# Shaping an antibody interface against PriB

The target is the replication restart protein PriB of Escherichia coli: TNRLVLSGTVCRAPLRKVSPSGIPHCQFVLEHRSVQEEAGFHRQAWCQMPVIVSGHENQAITHSITVGSRITVQGFISCHKAKNGLSKMVLHAEQIELIDSGD

The starting binder is an antibody Fv: VH: QVQLQQSGPRLVRPSQTLSLTCAISGDSDSKKVKIYSWIRQSPSRGLEWLGRTLSVKSPNDDYAVSVKSRITVNPDTSRNQFTLQLNSVTPEDTALYYCARESVRGGEIIPAFFYWGQGTLVTVSS VL: QSALTQPASVSGSPGQSITISCTGTSSNVGGLSGVSWYQQHPDKAPKVLLYEVKHRSSGVSSRFSGSKSGNTASLTISGLQAEDQADYHCSSRGSSFVDVFGGGTKLTVL

Predicted starting complex, target first:
Amino acid sequence: TNRLVLSGTVCRAPLRKVSPSGIPHCQFVLEHRSVQEEAGFHRQAWCQMPVIVSGHENQAITHSITVGSRITVQGFISCHKAKNGLSKMVLHAEQIELIDSGD
Amino acid sequence: QVQLQQSGPRLVRPSQTLSLTCAISGDSDSKKVKIYSWIRQSPSRGLEWLGRTLSVKSPNDDYAVSVKSRITVNPDTSRNQFTLQLNSVTPEDTALYYCARESVRGGEIIPAFFYWGQGTLVTVSS
Amino acid sequence: QSALTQPASVSGSPGQSITISCTGTSSNVGGLSGVSWYQQHPDKAPKVLLYEVKHRSSGVSSRFSGSKSGNTASLTISGLQAEDQADYHCSSRGSSFVDVFGGGTKLTVL
């Protein structure tokens, strides 16, 4: 099983691209902050998760996503090698729910 | 309605420890984790966040680099309070001190200070 | 000396719109979502207006709006009113959970 659900705030402007095969993509970064219970302690959890939304069917909701949008993303995670040679984890969005649409 | 009430001395001598207390009342959700901070304000530096603690046992707290070596923020859940201790004060620590609380909604931190105490003007001088 | 740069003062007439800028770095305002704005009247504690770039706190008029582009966040106040005369502070939370504030902007309503 490979399923991640993450809520957060979009912290950088979405970037739109079309792949060579004609598939539209929308990329952004989801910033998550929460309080988690672990090993008898409570800790602040923070991450920035790169998100990609691919395919014609999924693009409509992305037009409502701007910097500051609060959303929940469900999908799968996968890594690919970045330019610096390090692996970069990306959340491939299958479902997006807007919590706040912003202005 | 959550209220933050501050107490502590208004005059502290150089090299001593500044201690302030913030008491919380009106919080109907006493079982949830709270996130508390101290912030100070002076004409020369404006607003300056000092440190943060959780209302429950935590492996570490967050402190501003400028005061990290001298500061401790402690929760006292039994009294529904939290405290600031700032060691080895100098006249540059003269400021209006505020306690504040962040908001946590559904386990997620909303990173802003939604509740503030009334402020305590602390003078550090001989 | 403030970590975030704001103009020291701005002014406007009733009914006009004004914008207050807050410039940081890619390590805070530019790269992270934790940008907030506070209003402070004389002898009062600050009051949060906006959080996470653009979200209004409960009870805050829709005349207040926020945005960011690059390393600069902006607070826009439309339809200026006399009671908007106050100090305005921006803040940003970094990846190490350290908060920093701007130097503050005094808004005068003429």

The site consists mostly of PriB strands. The heavy chain (HC) covers Arg33–Val35 and Phe41–Gln44, while the light chain (LC) meets Thr9, Cys11, Glu31, Trp46 and Val67–Arg70. Binder residues carry HC or LC and are numbered sequentially along each chain; unprefixed residues belong to PriB.

All structures, and all judgments of whether a change helps, harms or preserves binding, are computed rather than measured. Each trial modifies the baseline, the best design so far.

## The His42 strand and the Arg70 patch

Trial 1 makes HC V56H + HC P59L + LC F97L. The original residues rest on His42, on Phe41 and Arg43, and on Trp46, respectively. The combination is expected to leave affinity about intact and is not kept. HC His56 still meets His42, HC Leu59 keeps only Phe41, and LC Leu97 moves to Gln44, suggesting adaptable packing.

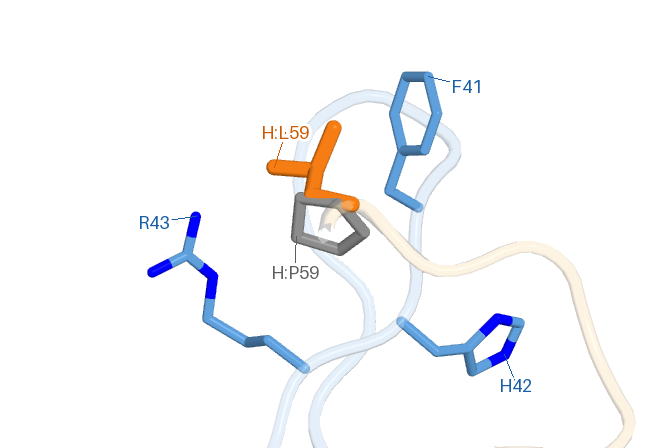
HC P59L beside Phe41, His42 and Arg43, with the old side chain gray, the new one orange and target residues blue. Only one of the repeated predictions is pictured each time, with dashes for its possible hydrogen bonds; the description keeps to bonds found in a majority of the models.

Trial 2 makes HC G107Y + LC E52N + LC K54T. HC Gly107 pairs with the Val35 backbone, LC Glu52 bonds to Thr9 and Arg70, and LC Lys54 contacts Thr66 and Gly68. Judged against the baseline, the set confers greatly diminished predicted binding. No reliable pose emerges, so the responsible change is unclear.

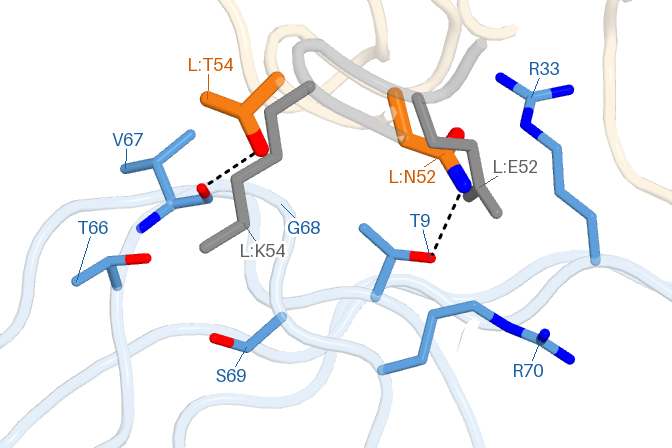
LC E52N + LC K54T near Thr9, Thr66, Gly68 and Arg70.

Trial 3 builds LC K54E alone, replacing the CDR-L2 lysine that hydrogen-bonds to Thr66. The variant is modelled as the weaker binder. Gly68 packing survives, but the Thr66 bond goes, as does the contact of LC Val53 with Val67. Negative charge may be unwelcome near PriB's acidic tail, which ends in Asp103.

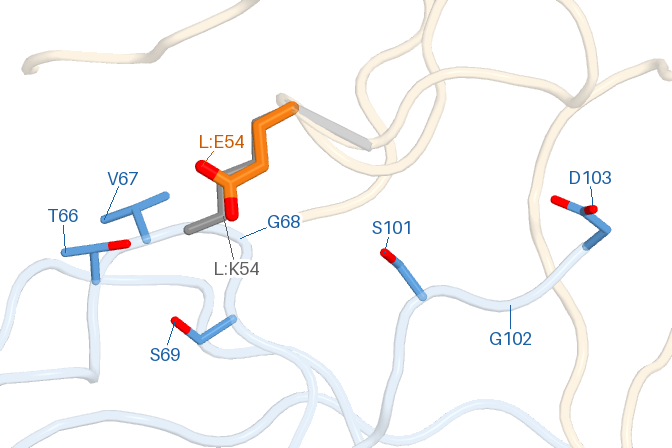
LC K54E near Thr66, Gly68 and Asp103.

Trial 4 makes HC V56T + HC E108T + LC K54Q. Besides the His42 and Thr66 contacts, this alters a CDR-H3 glutamate bonded to Ser7 and Arg70. Together they give a computed affinity that is roughly conserved, and the baseline stays. HC Thr56 hydrogen-bonds to His42 and HC Thr108 to Arg70, while LC Gln54 only grazes PriB. The glutamate's salt bridge appears replaceable.

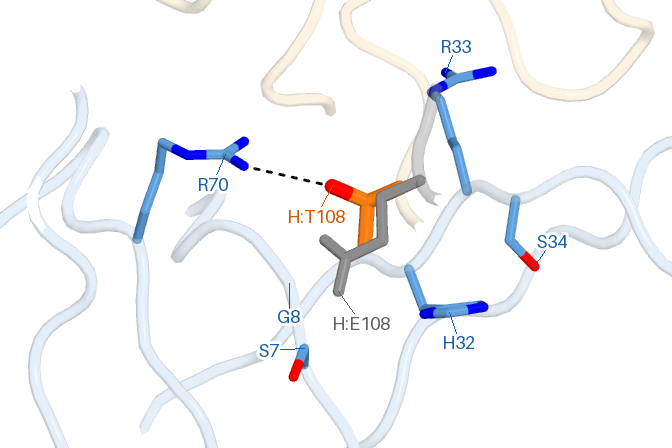
HC E108T near Ser7 and Arg70.

Trial 5 combines HC V33M + HC I35F + HC E108Y, again replacing that glutamate. In CDR-H1, HC Val33 lies against Val35 and His42, and HC Ile35 scarcely reaches Val35. In silico, the set should lower affinity. HC Met33 keeps both partners and HC Phe35 meets Val35 and Gln44, but HC Tyr108 trades Ser7 and Arg70 for Thr9. Neighboring contacts also lapse, possibly through crowding.

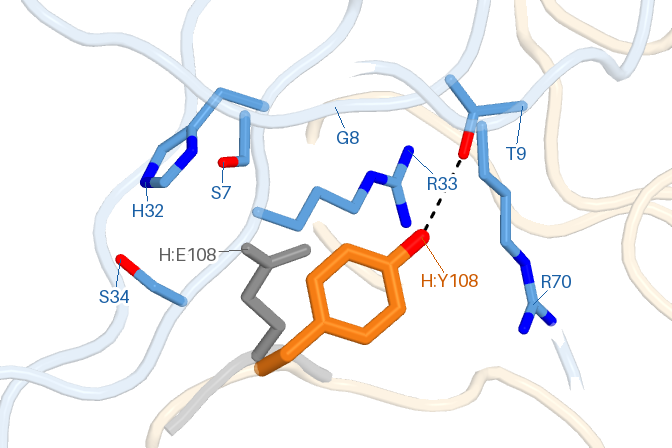
HC E108Y near Ser7, Thr9 and Arg70.

Trial 6, LC H55D, replaces a CDR-L2 histidine that bonds to the Gly68 backbone and leans on Arg70. Should the binder carry it, predicted affinity will fall sharply. The complex has no dependable pose. Despite its complementary charge, aspartate probably cannot reproduce the ring's packing and hydrogen bond.

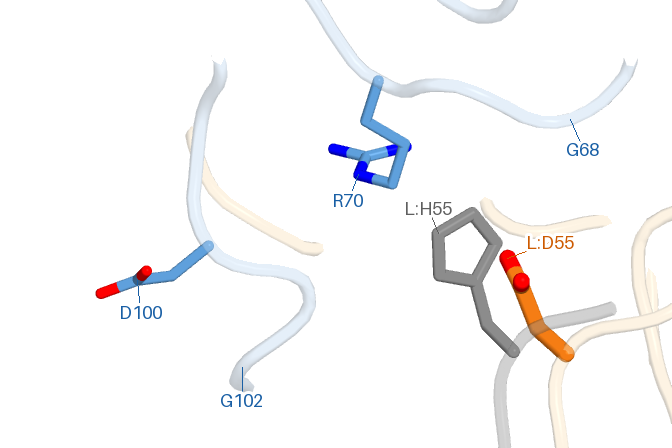
LC H55D near Gly68, Arg70 and Asp100.

## Around Thr9 and Glu31

Trial 7 makes LC S33F in CDR-L1, where serine nestles against Thr9 and Cys11 and hydrogen-bonds to Glu31. The change is expected to lower affinity severely. No convincing pose results; phenylalanine lacks the hydroxyl and is probably too large.

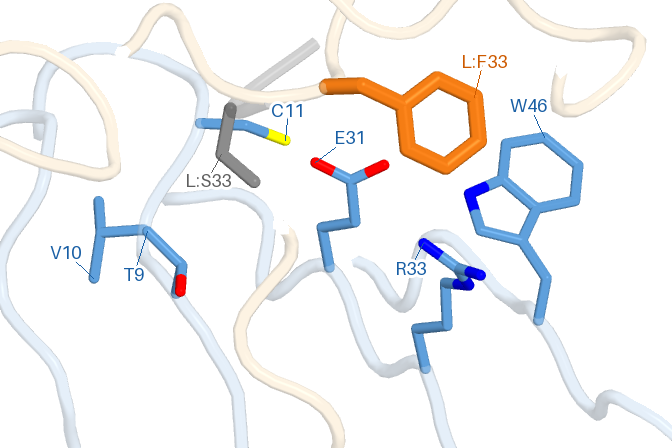
LC S33F near Thr9, Cys11 and Glu31.

Trial 8 makes HC R52Q + LC G30M + LC E52D. HC Arg52 skims Gln44, LC Gly30 skims Cys11 and Arg12, and LC Glu52 links Thr9 and Arg70. Against the baseline, these changes confer much poorer modelled binding. HC Gln52 remains marginal, and LC Met30 meets Arg12, Val29 and Gln48. LC Asp52 keeps the salt bridge but loses Thr9, and heavy-chain backbone bonds to Val35 and His42 disappear. Aspartate's shorter reach may contribute, though it is not tested alone.

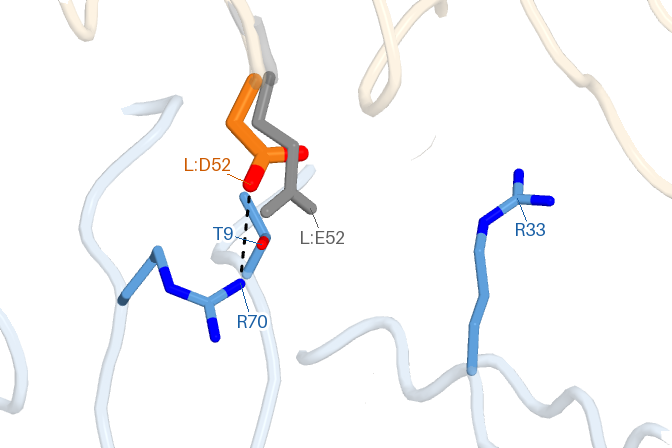
LC E52D near Thr9, Arg33 and Arg70.

Trial 9 builds HC E108T + LC S33W + LC K54T, replacing partners of Arg70, Glu31 and Thr66, respectively. The variant is predicted to be a far weaker binder and cannot be placed reliably. Given trial 7, tryptophan's bulk is the leading suspect.

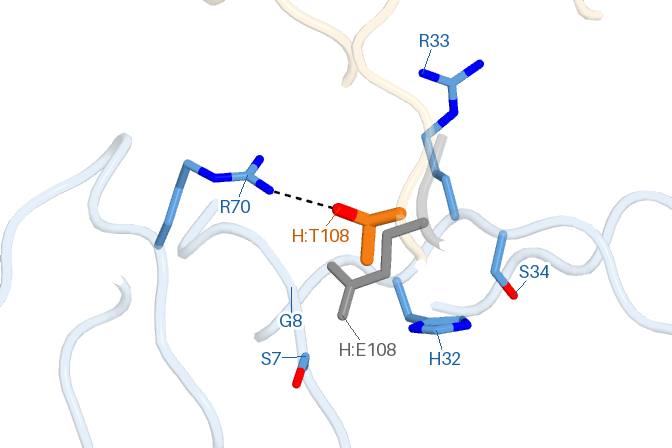
HC E108T near Ser7, Arg33 and Arg70.

## The heavy-chain loops and their neighbors

Trial 10, HC K57V, replaces a CDR-H2 lysine that lies along Phe41 and pairs with the His42 backbone. It gives a modelled affinity that is essentially conserved, and is not retained. Valine only brushes Phe41, so the lysine's contacts seem dispensable.

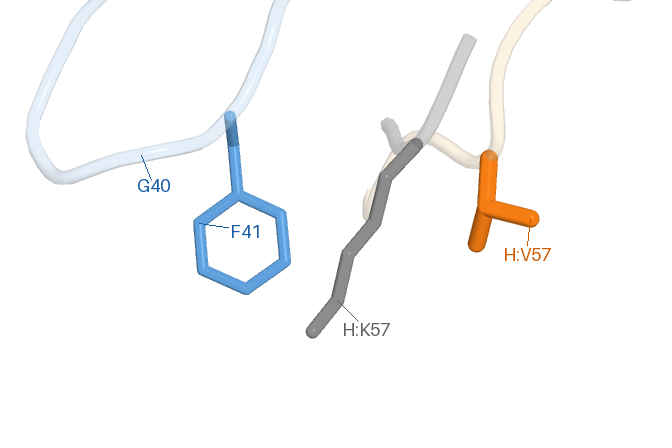
HC K57V beside Gly40 and Phe41.

Trial 11 makes HC L54D + HC V56T + HC P59M. The first two positions touch His42, the third Phe41 and Arg43. In silico, the set should scarcely alter affinity, and the baseline stands. HC Asp54 has no stable partner, HC Thr56 keeps His42, and HC Met59 spans Val35, His42 and Arg43. New packing may offset the losses.

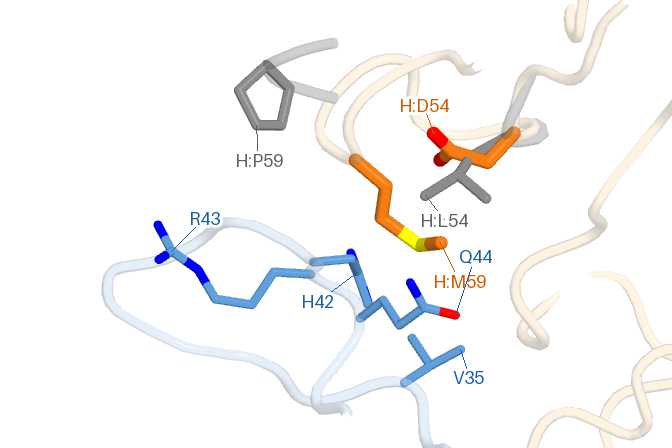
HC P59M + HC L54D near Val35, His42 and Arg43, with the old binder laid onto the new pose.

Trial 12, HC G107F, adds a ring where CDR-H3 pairs with the Val35 backbone. Should the binder carry it, computed affinity will fall. The backbone bond persists, while HC Val33 loses His42. The bulky ring may shift the loops, but the contacts offer no clear explanation.

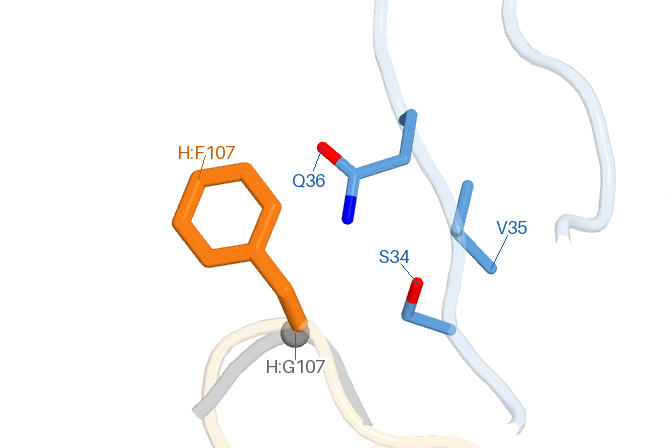
HC G107F beside Ser34, Val35 and Gln36.

Trial 13 makes HC S58T + HC P111F + LC G34P. HC Ser58 bonds to the His42 backbone, HC Pro111 rests on Arg33, and LC Gly34 has no regular partner. The set is expected to lower affinity greatly, and no trustworthy pose remains. Removing one proline and adding another could distort the loops.

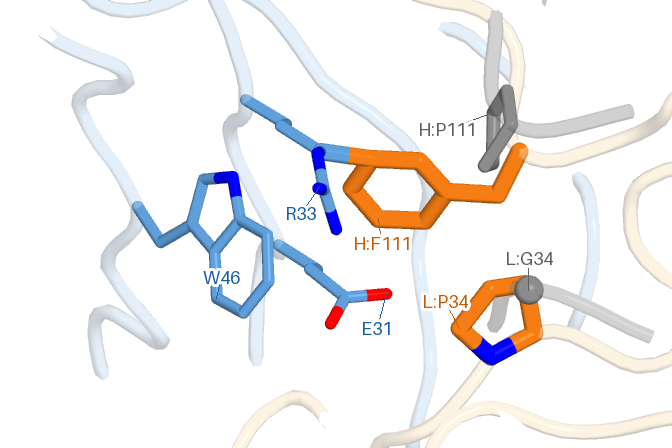
HC P111F + LC G34P near Glu31, Arg33 and Trp46.

Trial 14 makes HC V33N + LC S95W + LC F97L. The valine touches Val35 and His42, and both CDR-L3 residues touch Trp46. Judged against the baseline, the set confers diminished predicted binding. HC Asn33 and LC Trp95 keep those partners, but LC Leu97 hardly reaches Trp46 and HC Gly107 loses its Val35 bond. The cost may be shared.

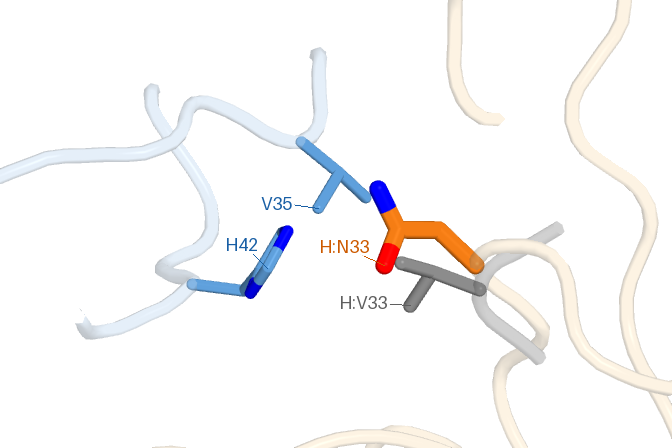
HC V33N beside Val35 and His42.

## The light-chain loops, from Val67 to Arg12

Trial 15 builds LC V53I + LC K54I + LC S57A in CDR-L2. The valine touches Val67, the lysine Thr66 and Gly68, and the serine nothing consistently. The variant is modelled as the stronger binder and becomes the baseline. The isoleucines cover Val67 and Gly68, and LC Ala57 grazes Asp103. Nonpolar packing plausibly suits this patch, although no change is isolated. The Thr66 bond appears unnecessary, supporting charge as the problem in trial 3.

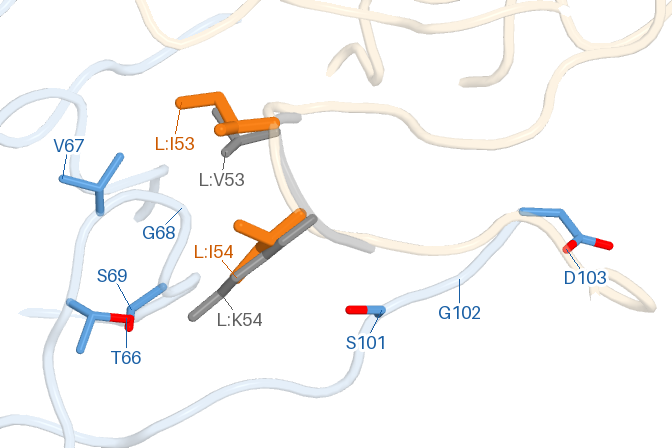
LC V53I + LC K54I near Thr66, Val67 and Gly68.

Trial 16 makes HC P59G + HC G107T + LC H55R. Here the proline touches Phe41, the glycine Val35, and the histidine Gly68, Arg70 and Ser101. Introduced together, the changes give a predicted affinity that is compromised. HC Gly59 and HC Thr107 make backbone bonds to His42 and Val35. LC Arg55 keeps Gly68 but loses Ser101 and brings positive charge beside Arg70, so repulsion may contribute.

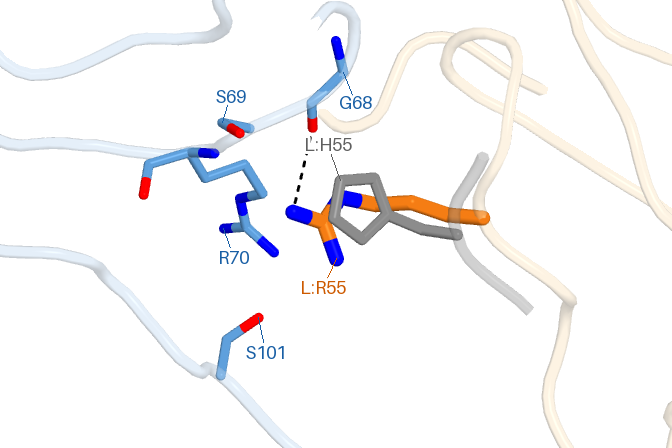
LC H55R near Gly68, Arg70 and Ser101.

Trial 17 makes HC G107N + LC G31D + LC G94T. The first two glycines bond through their backbones to Val35 and Gln48; the third skims Arg33. In silico, the set should raise affinity slightly, and it is carried forward. Both bonds survive, LC Thr94 makes no lasting contact, and LC Asp31 gains a salt bridge to Arg12. That charge pairing is a plausible but unproven source of the gain.

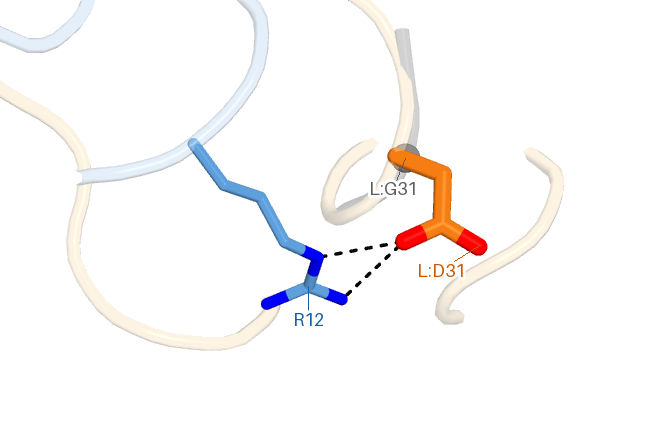
LC G31D beside Arg12.

Trial 18, LC L32S, replaces a CDR-L1 leucine now only lightly touching Cys11, Glu31 and Gln48. Should the binder carry it, modelled affinity will rise slightly, so it joins the baseline. Serine also makes little contact, but the LC Gly70 backbone gains a bond to Arg12. A smaller, polar residue may let the loop settle.

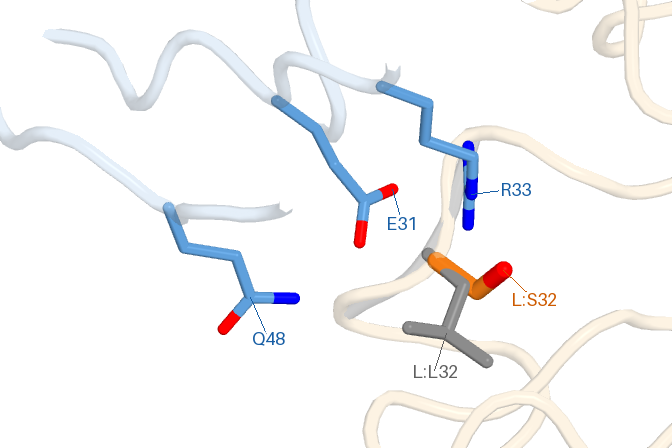
LC L32S near Glu31, Arg33 and Gln48.

Trial 19, LC G34S, replaces a glycine at the fringe of Glu31 and Arg33. It is expected to leave affinity about intact and is not kept. The serine hydrogen-bonds to both, while LC Ser33 loses its bond to Arg33, so the gains and losses may cancel.

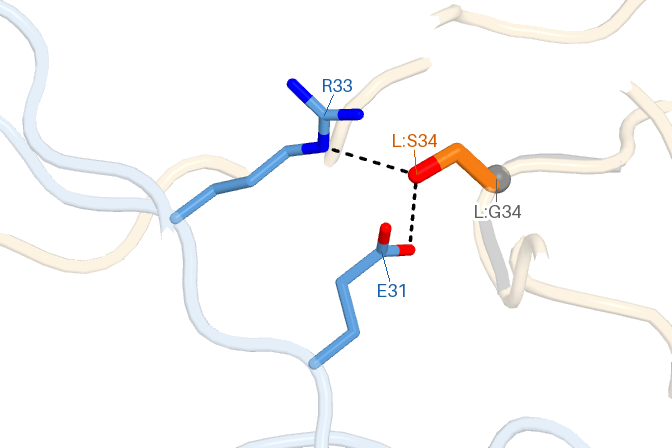
LC G34S beside Glu31 and Arg33.

## The whole interface

The best design carries HC G107N + LC G31D + LC L32S + LC V53I + LC K54I + LC S57A + LC G94T. It is predicted to bind far better than the start, with a confidently modelled interface.

Its sequence is: VH: QVQLQQSGPRLVRPSQTLSLTCAISGDSDSKKVKIYSWIRQSPSRGLEWLGRTLSVKSPNDDYAVSVKSRITVNPDTSRNQFTLQLNSVTPEDTALYYCARESVRGNEIIPAFFYWGQGTLVTVSS VL: QSALTQPASVSGSPGQSITISCTGTSSNVGDSSGVSWYQQHPDKAPKVLLYEIIHRASGVSSRFSGSKSGNTASLTISGLQAEDQADYHCSSRTSSFVDVFGGGTKLTVL

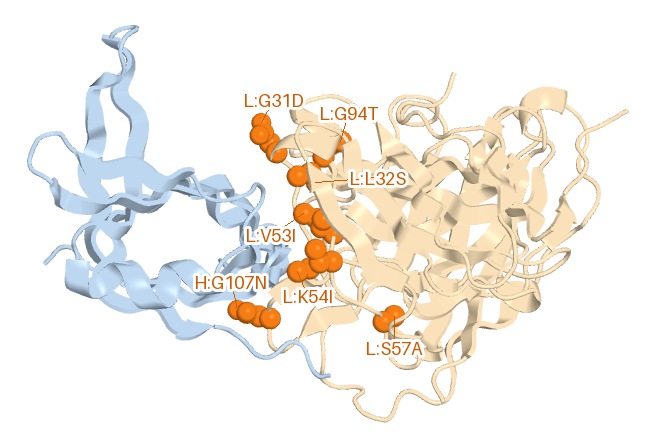
The final complex, with PriB pale blue, the binder pale orange and side chains that differ from the start as orange spheres.

The predictions favor a closely fitted polar center: a small hydrogen-bonding serine at LC 33 against Glu31, a glutamate at LC 52 reaching both Thr9 and Arg70, and a histidine at LC 55 against Gly68 and Arg70. Around it they favor serine at LC 32 and, on evidence from combined changes, isoleucines at LC 53 and LC 54 and an aspartate at LC 31 facing Arg12. HC Asn107 and HC Ile109 hold the Arg33–Val35 strand through backbone bonds, while CDR-H2 accepts varied side chains over Phe41 and His42.

The predictions disfavor aromatic bulk at LC 33 or HC 107 and acidic residues at LC 54 or LC 55. Less certainly, they also argue against shortening LC Glu52 or placing arginine at LC 55, beside Arg70.